The starting design is a helical minibinder of 92 residues, set against an extensin-like C-terminal domain-containing protein from Verrucomicrobiota. All structures and binding effects described here are computed, not measured.

Target sequence: MGIFRQVKRFVPFLRVITVAVGCGLGFSSCTLTPPTFYLRNPTPKAAQWLKNCNRISWLPRQVSGRYDGASALDNLNHAAAGYAVKRSSYGNAPGGYVGLDHRMLWAICDLASRGYTFRVVALAGGSHARNSRHYAGLAFDVDTINGQRVSYGNRYWRGFLKRCRELGATETFGPGDHGHSTHIHVGWPK

Starting binder sequence: NIKEKLKKALKIIEKAADLYWYLKEKGLLSKEEKKKFKEGLKKFLEKIEKFFAENKDEAKNLEGFSLEGMGAEESLAMLRESIEEMLEEDDD

The two are predicted to dock like this:
Amino acid sequence: MGIFRQVKRFVPFLRVITVAVGCGLGFSSCTLTPPTFYLRNPTPKAAQWLKNCNRISWLPRQVSGRYDGASALDNLNHAAAGYAVKRSSYGNAPGGYVGLDHRMLWAICDLASRGYTFRVVALAGGSHARNSRHYAGLAFDVDTINGQRVSYGNRYWRGFLKRCRELGATETFGPGDHGHSTHIHVGWPK
Amino acid sequence: NIKEKLKKALKIIEKAADLYWYLKEKGLLSKEEKKKFKEGLKKFLEKIEKFFAENKDEAKNLEGFSLEGMGAEESLAMLRESIEEMLEEDDD
């Protein structure tokens, strides 16, 4: 229902509507700080918070176009339900299941809470290097930040990676790094 | 061998795409140079896609060329999207 478009047509009459739009009407669910409960039982609770956050989109397929049950969205949904998440079985990917790391999920929550909008394109799925932290549930990939695709010229990814390092990430790759000209990779230590 | 050629081609086009963005951000490309560079990237991408299609069995399970990098199929898909975005941007 397009009620918001009708409300905007009445702006000349109602200063209250302008204030409501300025206060982020319709966007409130993910502007909050990450819930403290993730510090105690982080993985399912963090994933549940992330599912309800409208600042983050999650690719429902592999970047290659495959629908193998191990997309970023599939992994998020399984983690939110309290399950280990599926890994892919093509290329170097080892198959099977893994738990997503709570430090990684907390960092994703923090980044959204700071105001970034972004698209996660891989968690444990996809084919990566043979010993990739992705397969251990310790890394995530992003291809879009604040409405712009990641590229050398995107202004947002360097600050995004800096925040990830502040949150304990020890792998922070992006444009200029081999194999990362079109996305960023963030990984935590084992 | 074919797998090494596929990986080398991806590495070269990624470096070329990074170079384009670097030069553009530094103001070192004229309007015409931007157009020519991007069209060259598109043509090179098309040749790589043809090479992957002709060598589908070698490409299907091919690992990427870098630590923590995506596999070859994912890299090619991401490069296509990135180059298409370049072509849509205003050269001015």
């Amino acid at each position: 229902m397009g009620i918001f478009r009708q409300v905007k047509r009445f702006v000349p009459f109602l200063r209250v509507i302008t204030v409501a739009v300025g206060c982020g009407l319709g966007f409130s669910s993910c502007t909050l700080t990450p819930p403290t409960f993730y510090l105690r039982n982080p993985t399912p609770k963090a994933a549940q918070w992330l599912k309800n956050c409208n600042r983050i989109s999650w690719l429902p397929r592999q970047v290659s176009g495959r629908y193998d049950g191990a997309s970023a969205l599939d992994n998020l949904n399984h983690a939110a339900a309290g399950y280990a998440v599926k890994r892919s079985s093509y290329g170097n990917a080892p198959g099977g299941y893994v738990g997503l790391d709570h430090r990684m999920l907390w960092a994703i929550c923090d980044l959204a809470s700071r105001g970034y909008t972004f698209r996660v394109v891989a968690l444990a799925g996809g084919s990566h290097a043979r010993n990739s932290r992705h397969y251990a549930g310790l890394a995530f990939d992003v291809d879009t930040i604040n409405g712009q695709r990641v590229s050398y010229g995107n202004r947002y990814w360097r600050g995004f990676l800096k925040r990830c390092r502040e949150l304990g990430a020890t792998e922070t790759f992006g444009p200029g790094d081999h194999g990362h000209s079109t996305h960023i990779h963030v990984g935590w230590p084992k | 061998n074919i797998k090494e050629k596929l990986k080398k081609a991806l590495k070269i086009i990624e470096k070329a795409a990074d170079l384009y963005w670097y030069l553009k951000e530094k103001g070192l490309l004229s309007k015409e140079e931007k157009k020519k560079f991007k069209e060259g990237l598109k043509k090179f991408l098309e040749k790589i896609e043809k090479f992957f299609a002709e060598n589908k069995d070698e490409a299907k399970n091919l690992e990427g060329f870098s630590l923590e990098g995506m596999g070859a199929e994912e890299s090619l898909a991401m490069l296509r999207e990135s180059i298409e975005e370049m072509l849509e941007e205003d050269d001015d």

Three parts of the binder meet a site built mostly from target loops. Helix 1 lies against target Tyr152 and Ser181. A long loop runs past target His178 and Ser127, while helix 4 stretches from target Val63 and Tyr90 to Thr182 and Arg149. Each step makes one swap in the reference, meaning the best binder so far, which at first is the starting design.

## Step 1: Met70 to serine

In our computational screen, serine in place of Met70 is predicted to weaken binding. The methionine reaches from the binder's loop to target Asp141 and His183, and serine is probably too short to fill that space. The variant cannot be placed reliably on the target, and Met70 stays.

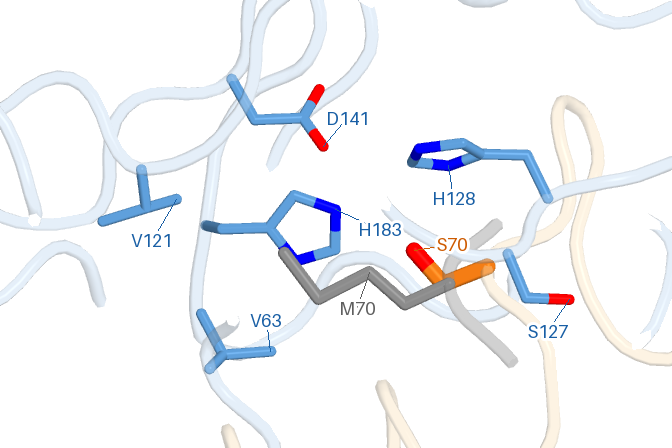
Serine (orange) in place of Met70 (gray), with target residues including Asp141 and His183 in blue. In every panel, a dashed line is a polar contact in that particular model; a bond that most other predictions lack is treated as absent in the text.

## Step 2: Met78 to valine

Set against the reference, the variant with valine in place of Met78 is a weaker predicted binder. From helix 4, methionine nestles among target Val63, Asp143, Thr182 and His183. Valine is shorter and less suited to a helix, either of which could matter, but its contacts are uncertain.

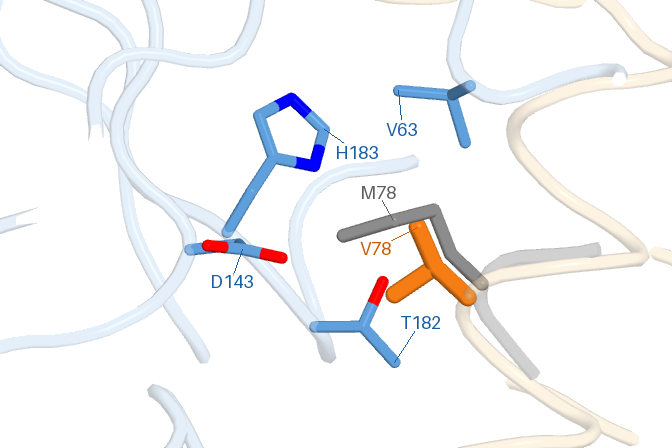
Valine in place of Met78, overlaid on the reference pose, with target Val63, Asp143, Thr182 and His183.

## Step 3: Phe65 to leucine

With leucine in place of Phe65, the design is expected to bind about as well as the reference. The smaller loop residue still touches target Gly179 but leaves target His178. A new backbone hydrogen bond between binder Gly69 and target Ala129 may compensate. A tie leaves the reference unchanged.

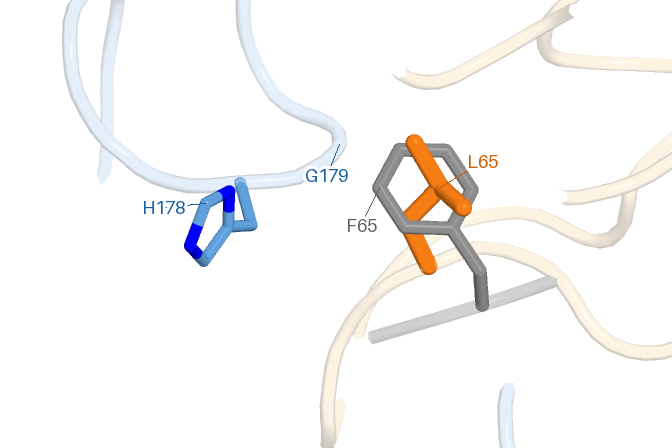
Leucine in place of Phe65, with target His178 and Gly179.

## Step 4: Asp18 to phenylalanine

Built into the reference, phenylalanine in place of Asp18 roughly preserves modelled binding. Both side chains rest against target Tyr152. Any benefit from the ring may be offset along helix 1, where binder Trp21, Tyr22 and Glu25 each lose a contact.

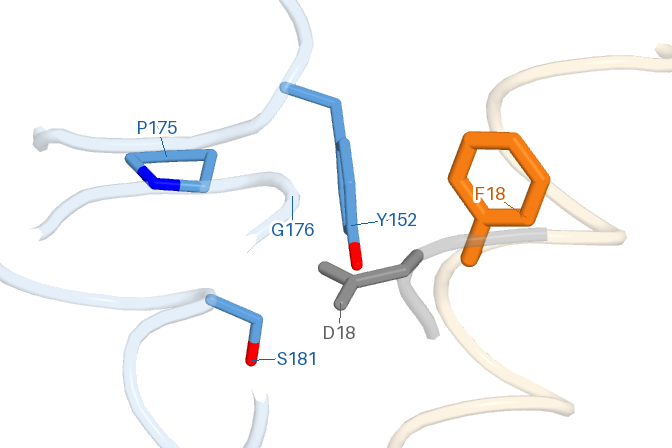
Phenylalanine in place of Asp18, with target Tyr152, Pro175, Gly176 and Ser181.

## Step 5: Glu74 to leucine

The screen predicts that leucine in place of Glu74 weakens binding greatly. This helix 4 glutamate fits against target Val63, Ser64 and Tyr90 and hydrogen-bonds to the tyrosine. Leucine's side chain cannot make that bond, a plausible cause, although the variant yields no dependable pose to inspect.

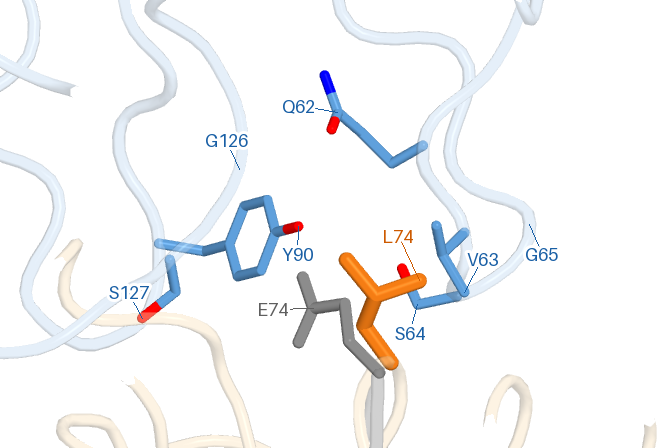
Leucine in place of Glu74, overlaid on the reference pose, with target Val63, Ser64 and Tyr90.

## Step 6: Leu79 to tyrosine

Compared with the reference, the variant with tyrosine in place of Leu79 is a stronger predicted binder. Leucine only grazes target Thr182 from helix 4, whereas the larger ring lies against it, which may explain the gain. The binder also shifts, and its Glu14 and Ser82 each give up a contact. This variant becomes the reference.

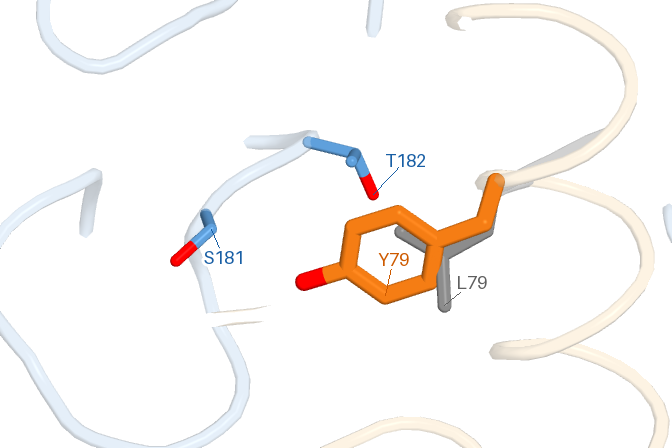
Tyrosine in place of Leu79, with the old binder overlaid on the new pose beside target Ser181 and Thr182.

## Step 7: Glu74 to methionine

With methionine in place of Glu74, the design is expected to bind less tightly than the reference. In a shifted pose, methionine touches target Val63 and His128 but loses target Ser64 and Tyr90. Hydrophobic contact again seems a poor substitute for the hydrogen bond.

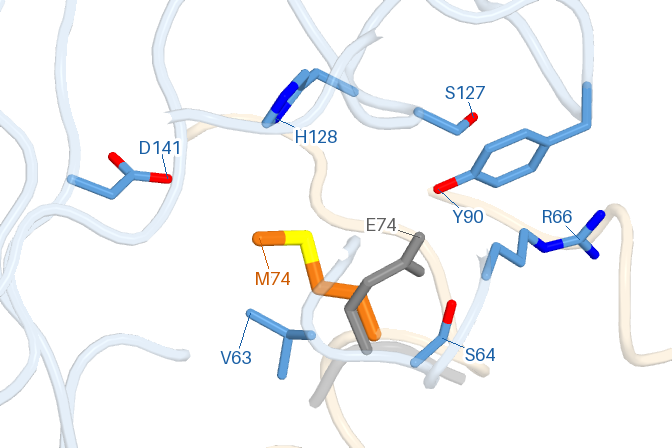
Methionine in place of Glu74, with target Val63, Ser64, Tyr90 and His128.

## Step 8: Gly40 to leucine

Introduced into the reference, leucine in place of Gly40 leaves computed binding about the same. Leucine generally suits a helix better than glycine, but neither residue makes lasting contact with the target from this spot on helix 2.

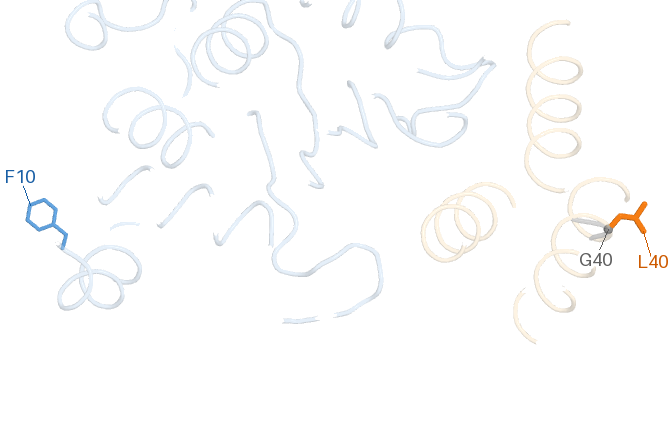
Leucine in place of Gly40, with target Phe10.

## Step 9: Lys42 to leucine

In the screen, leucine in place of Lys42 is predicted to weaken binding. Neither residue steadily touches the target from helix 2. Elsewhere, binder Glu63 loses a hydrogen bond to target Asn92 while other contacts form, so the interface offers no clear explanation.

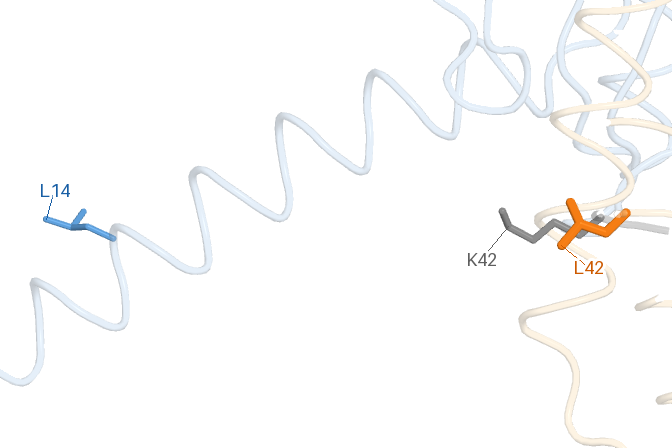
Leucine in place of Lys42, with target Leu14.

## Step 10: Met70 to serine, alongside Tyr79

Set against the current reference, serine in place of Met70 gives a far weaker predicted binder. Serine merely brushes target Ser127, abandoning methionine's contacts with target Asp141 and His183. Binder Trp21 and Phe65 lose contacts too. This supports the idea that position 70 needs reach.

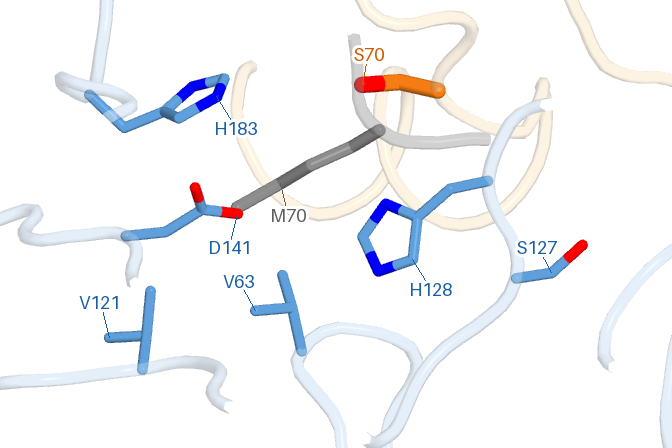
Serine in place of Met70, with target Ser127, Asp141 and His183.

## Step 11: Trp21 to phenylalanine

With phenylalanine in place of Trp21, the design is expected to bind much less tightly than the reference. Phenylalanine is smaller and lacks a ring nitrogen, yet both residues reach target Ser151 and Tyr152 from helix 1. The contacts do not account for the drop.

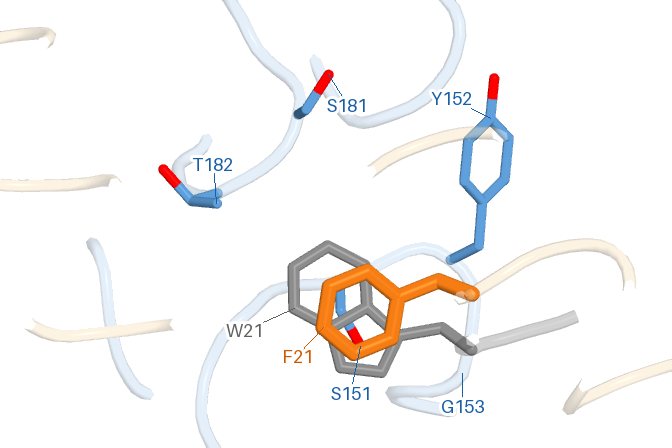
Phenylalanine in place of Trp21, with target Ser151, Tyr152 and Gly153.

## Step 12: Glu39 to leucine

Engineered into the reference, leucine in place of Glu39 largely preserves predicted binding. The swap removes a negative charge from helix 2, but neither side chain has a consistent partner on the target, so there is probably little to gain or lose.

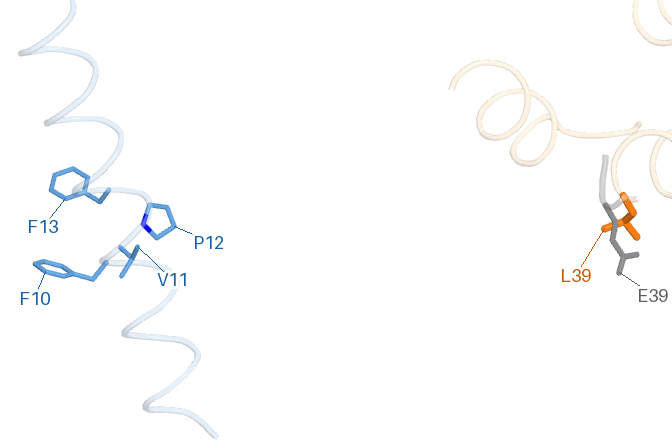
Leucine in place of Glu39, with target Phe10, Val11, Pro12 and Phe13.

## Step 13: Glu74 to tyrosine

The screen predicts that tyrosine in place of Glu74 weakens binding sharply. No trustworthy pose emerges. With leucine, methionine and tyrosine all falling short, the site beside target Tyr90 appears to prefer glutamate's slim, flexible chain and hydrogen-bonding carboxylate.

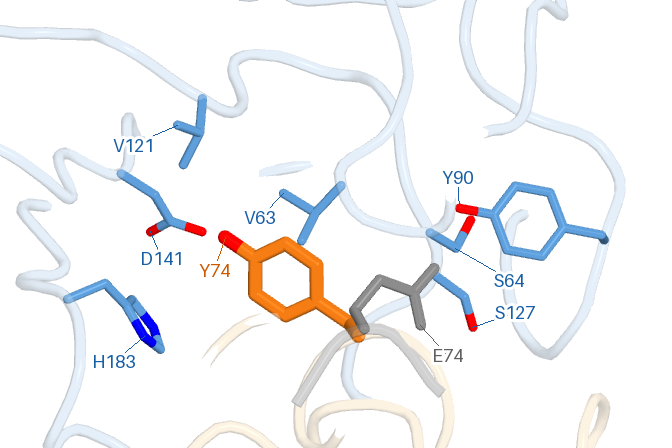
Tyrosine in place of Glu74, overlaid on the reference pose, with target Val63, Ser64 and Tyr90.

## Step 14: Glu14 to aspartate

Beside the reference, the variant with aspartate in place of Glu14 is a stronger predicted binder. Both acids hydrogen-bond from helix 1 to target Ser181 and the backbone of target Gly179. As the pose shifts, aspartate adds a bond to that serine's backbone, suggesting that the shorter acid fits this loop better. Binder Asp14 joins Tyr79 in the reference.

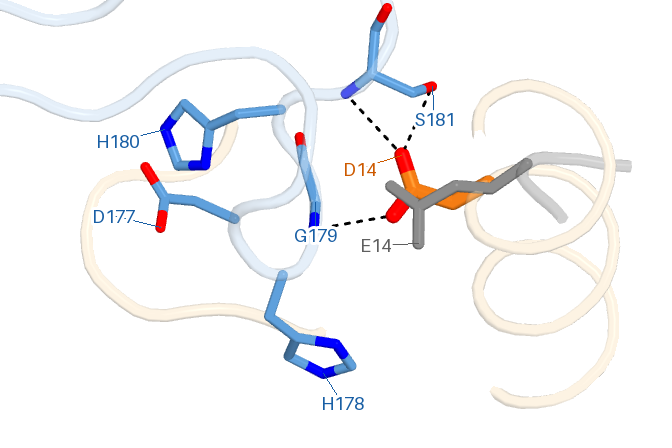
Aspartate in place of Glu14, with target Gly179, His180 and Ser181.

## Step 15: Gly71 to tryptophan

With tryptophan in place of Gly71, the design is expected to bind less tightly than the reference. The backbone hydrogen bond to target Ser127 survives, and the ring adds contacts with target Gly91, Asn92 and Ser127. However, binder Asn61, Ser66 and Met70 each lose an interaction, so the bulk may disturb the loop's fit.

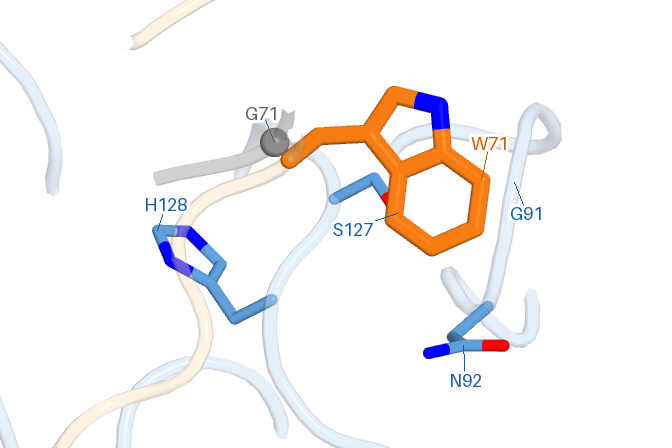
Tryptophan in place of Gly71, with target Gly91, Asn92 and Ser127.

## Step 16: Glu73 to histidine

Built into the reference, histidine in place of Glu73 keeps modelled binding about level. A salt bridge from helix 4 to target Arg66 gives way to a glancing contact with target Ser64. A new salt bridge between binder Glu63 and target Arg130 may make up the difference.

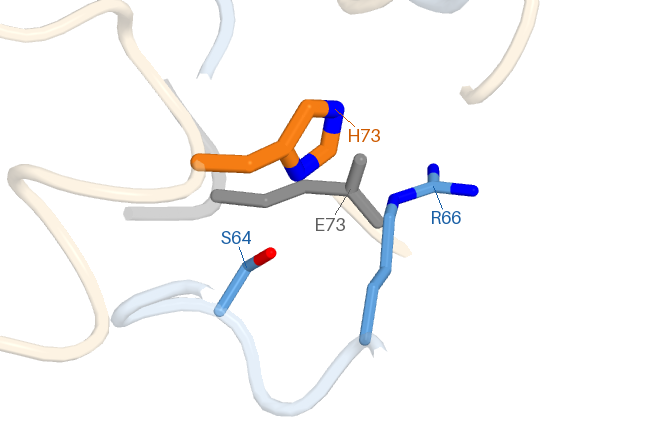
Histidine in place of Glu73, with target Ser64 and Arg66.

## Step 17: Ala17 to isoleucine

In the screen, isoleucine in place of Ala17 is predicted to strengthen binding greatly. Alanine scarcely reaches target Ser181, while isoleucine presses against both it and target Thr182, probably filling a gap beneath helix 1. The pose shifts too, with binder Glu63 gaining contacts and Phe65 losing them. The swap is carried into the reference.

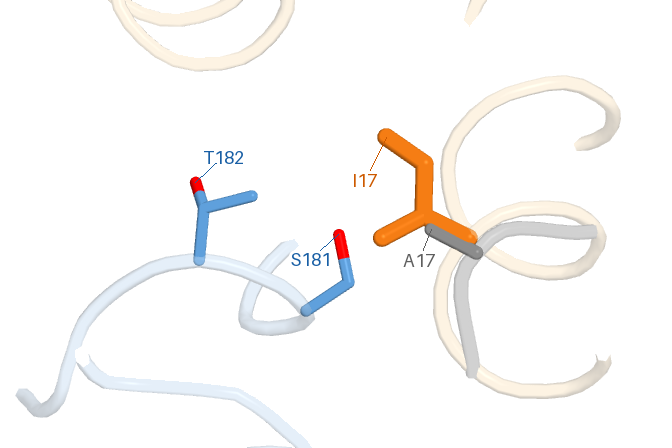
Isoleucine in place of Ala17, with target Ser181 and Thr182.

## Step 18: Trp21 to histidine

Set against the reference, the variant with histidine in place of Trp21 is a roughly equivalent predicted binder. Histidine keeps target Ser151 and Tyr152 but loses target Gly153. Unlike phenylalanine, it shares tryptophan's ring NH, which might matter, though the reference has also changed since that comparison. Trp21 stays.

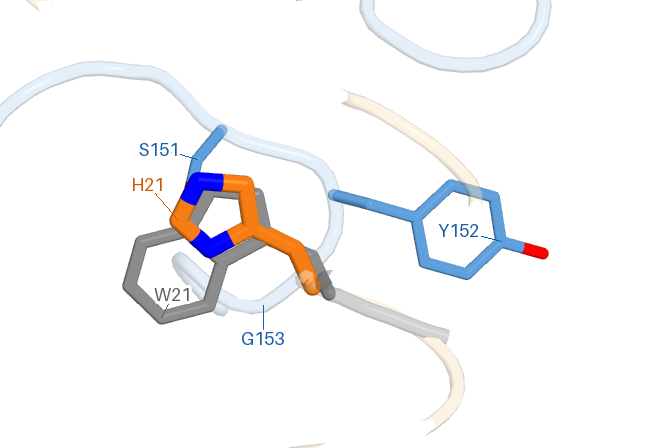
Histidine in place of Trp21, with target Ser151, Tyr152 and Gly153.

## What the target wants

The best design carries Asp14, Ile17 and Tyr79 and is predicted to bind far more strongly than the start, with a confidently modelled interface.

Final binder sequence: NIKEKLKKALKIIDKAIDLYWYLKEKGLLSKEEKKKFKEGLKKFLEKIEKFFAENKDEAKNLEGFSLEGMGAEESLAMYRESIEEMLEEDDD

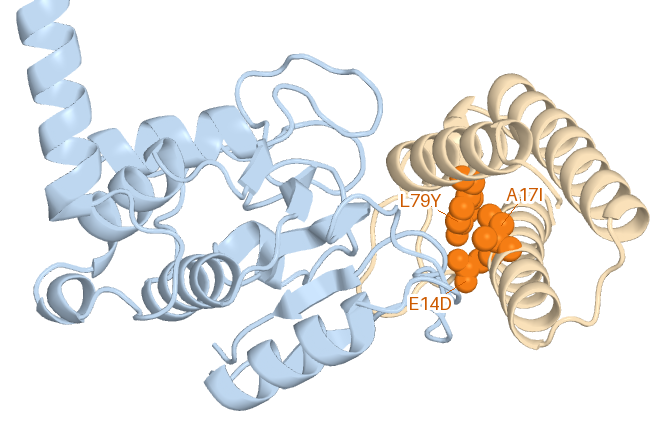
The final complex, with the target pale blue, the binder pale orange and the side chains that differ from the start as orange spheres.

The predictions favor a close fit to the target loop from Gly179 to Thr182. On the binder, that means a short acid at position 14 to accept backbone hydrogen bonds, a branched hydrophobic residue at 17 and an aromatic ring at 79. They also favor keeping the long methionines at binder positions 70 and 78, against target Asp141 and Asp143 respectively, and glutamate at 74, bonded to target Tyr90. Binder position 21 accepts tryptophan or histidine beside target Tyr152. Binder Glu81 and Glu85 form salt bridges with target Arg149, though no swap tests them.

The same predictions argue against shortening either methionine, replacing Glu74 with a hydrophobic or aromatic residue, or putting phenylalanine at 21 or tryptophan at 71. Leucines added to helix 2, away from the interface, bring no predicted gain, and at position 42 they bring a loss.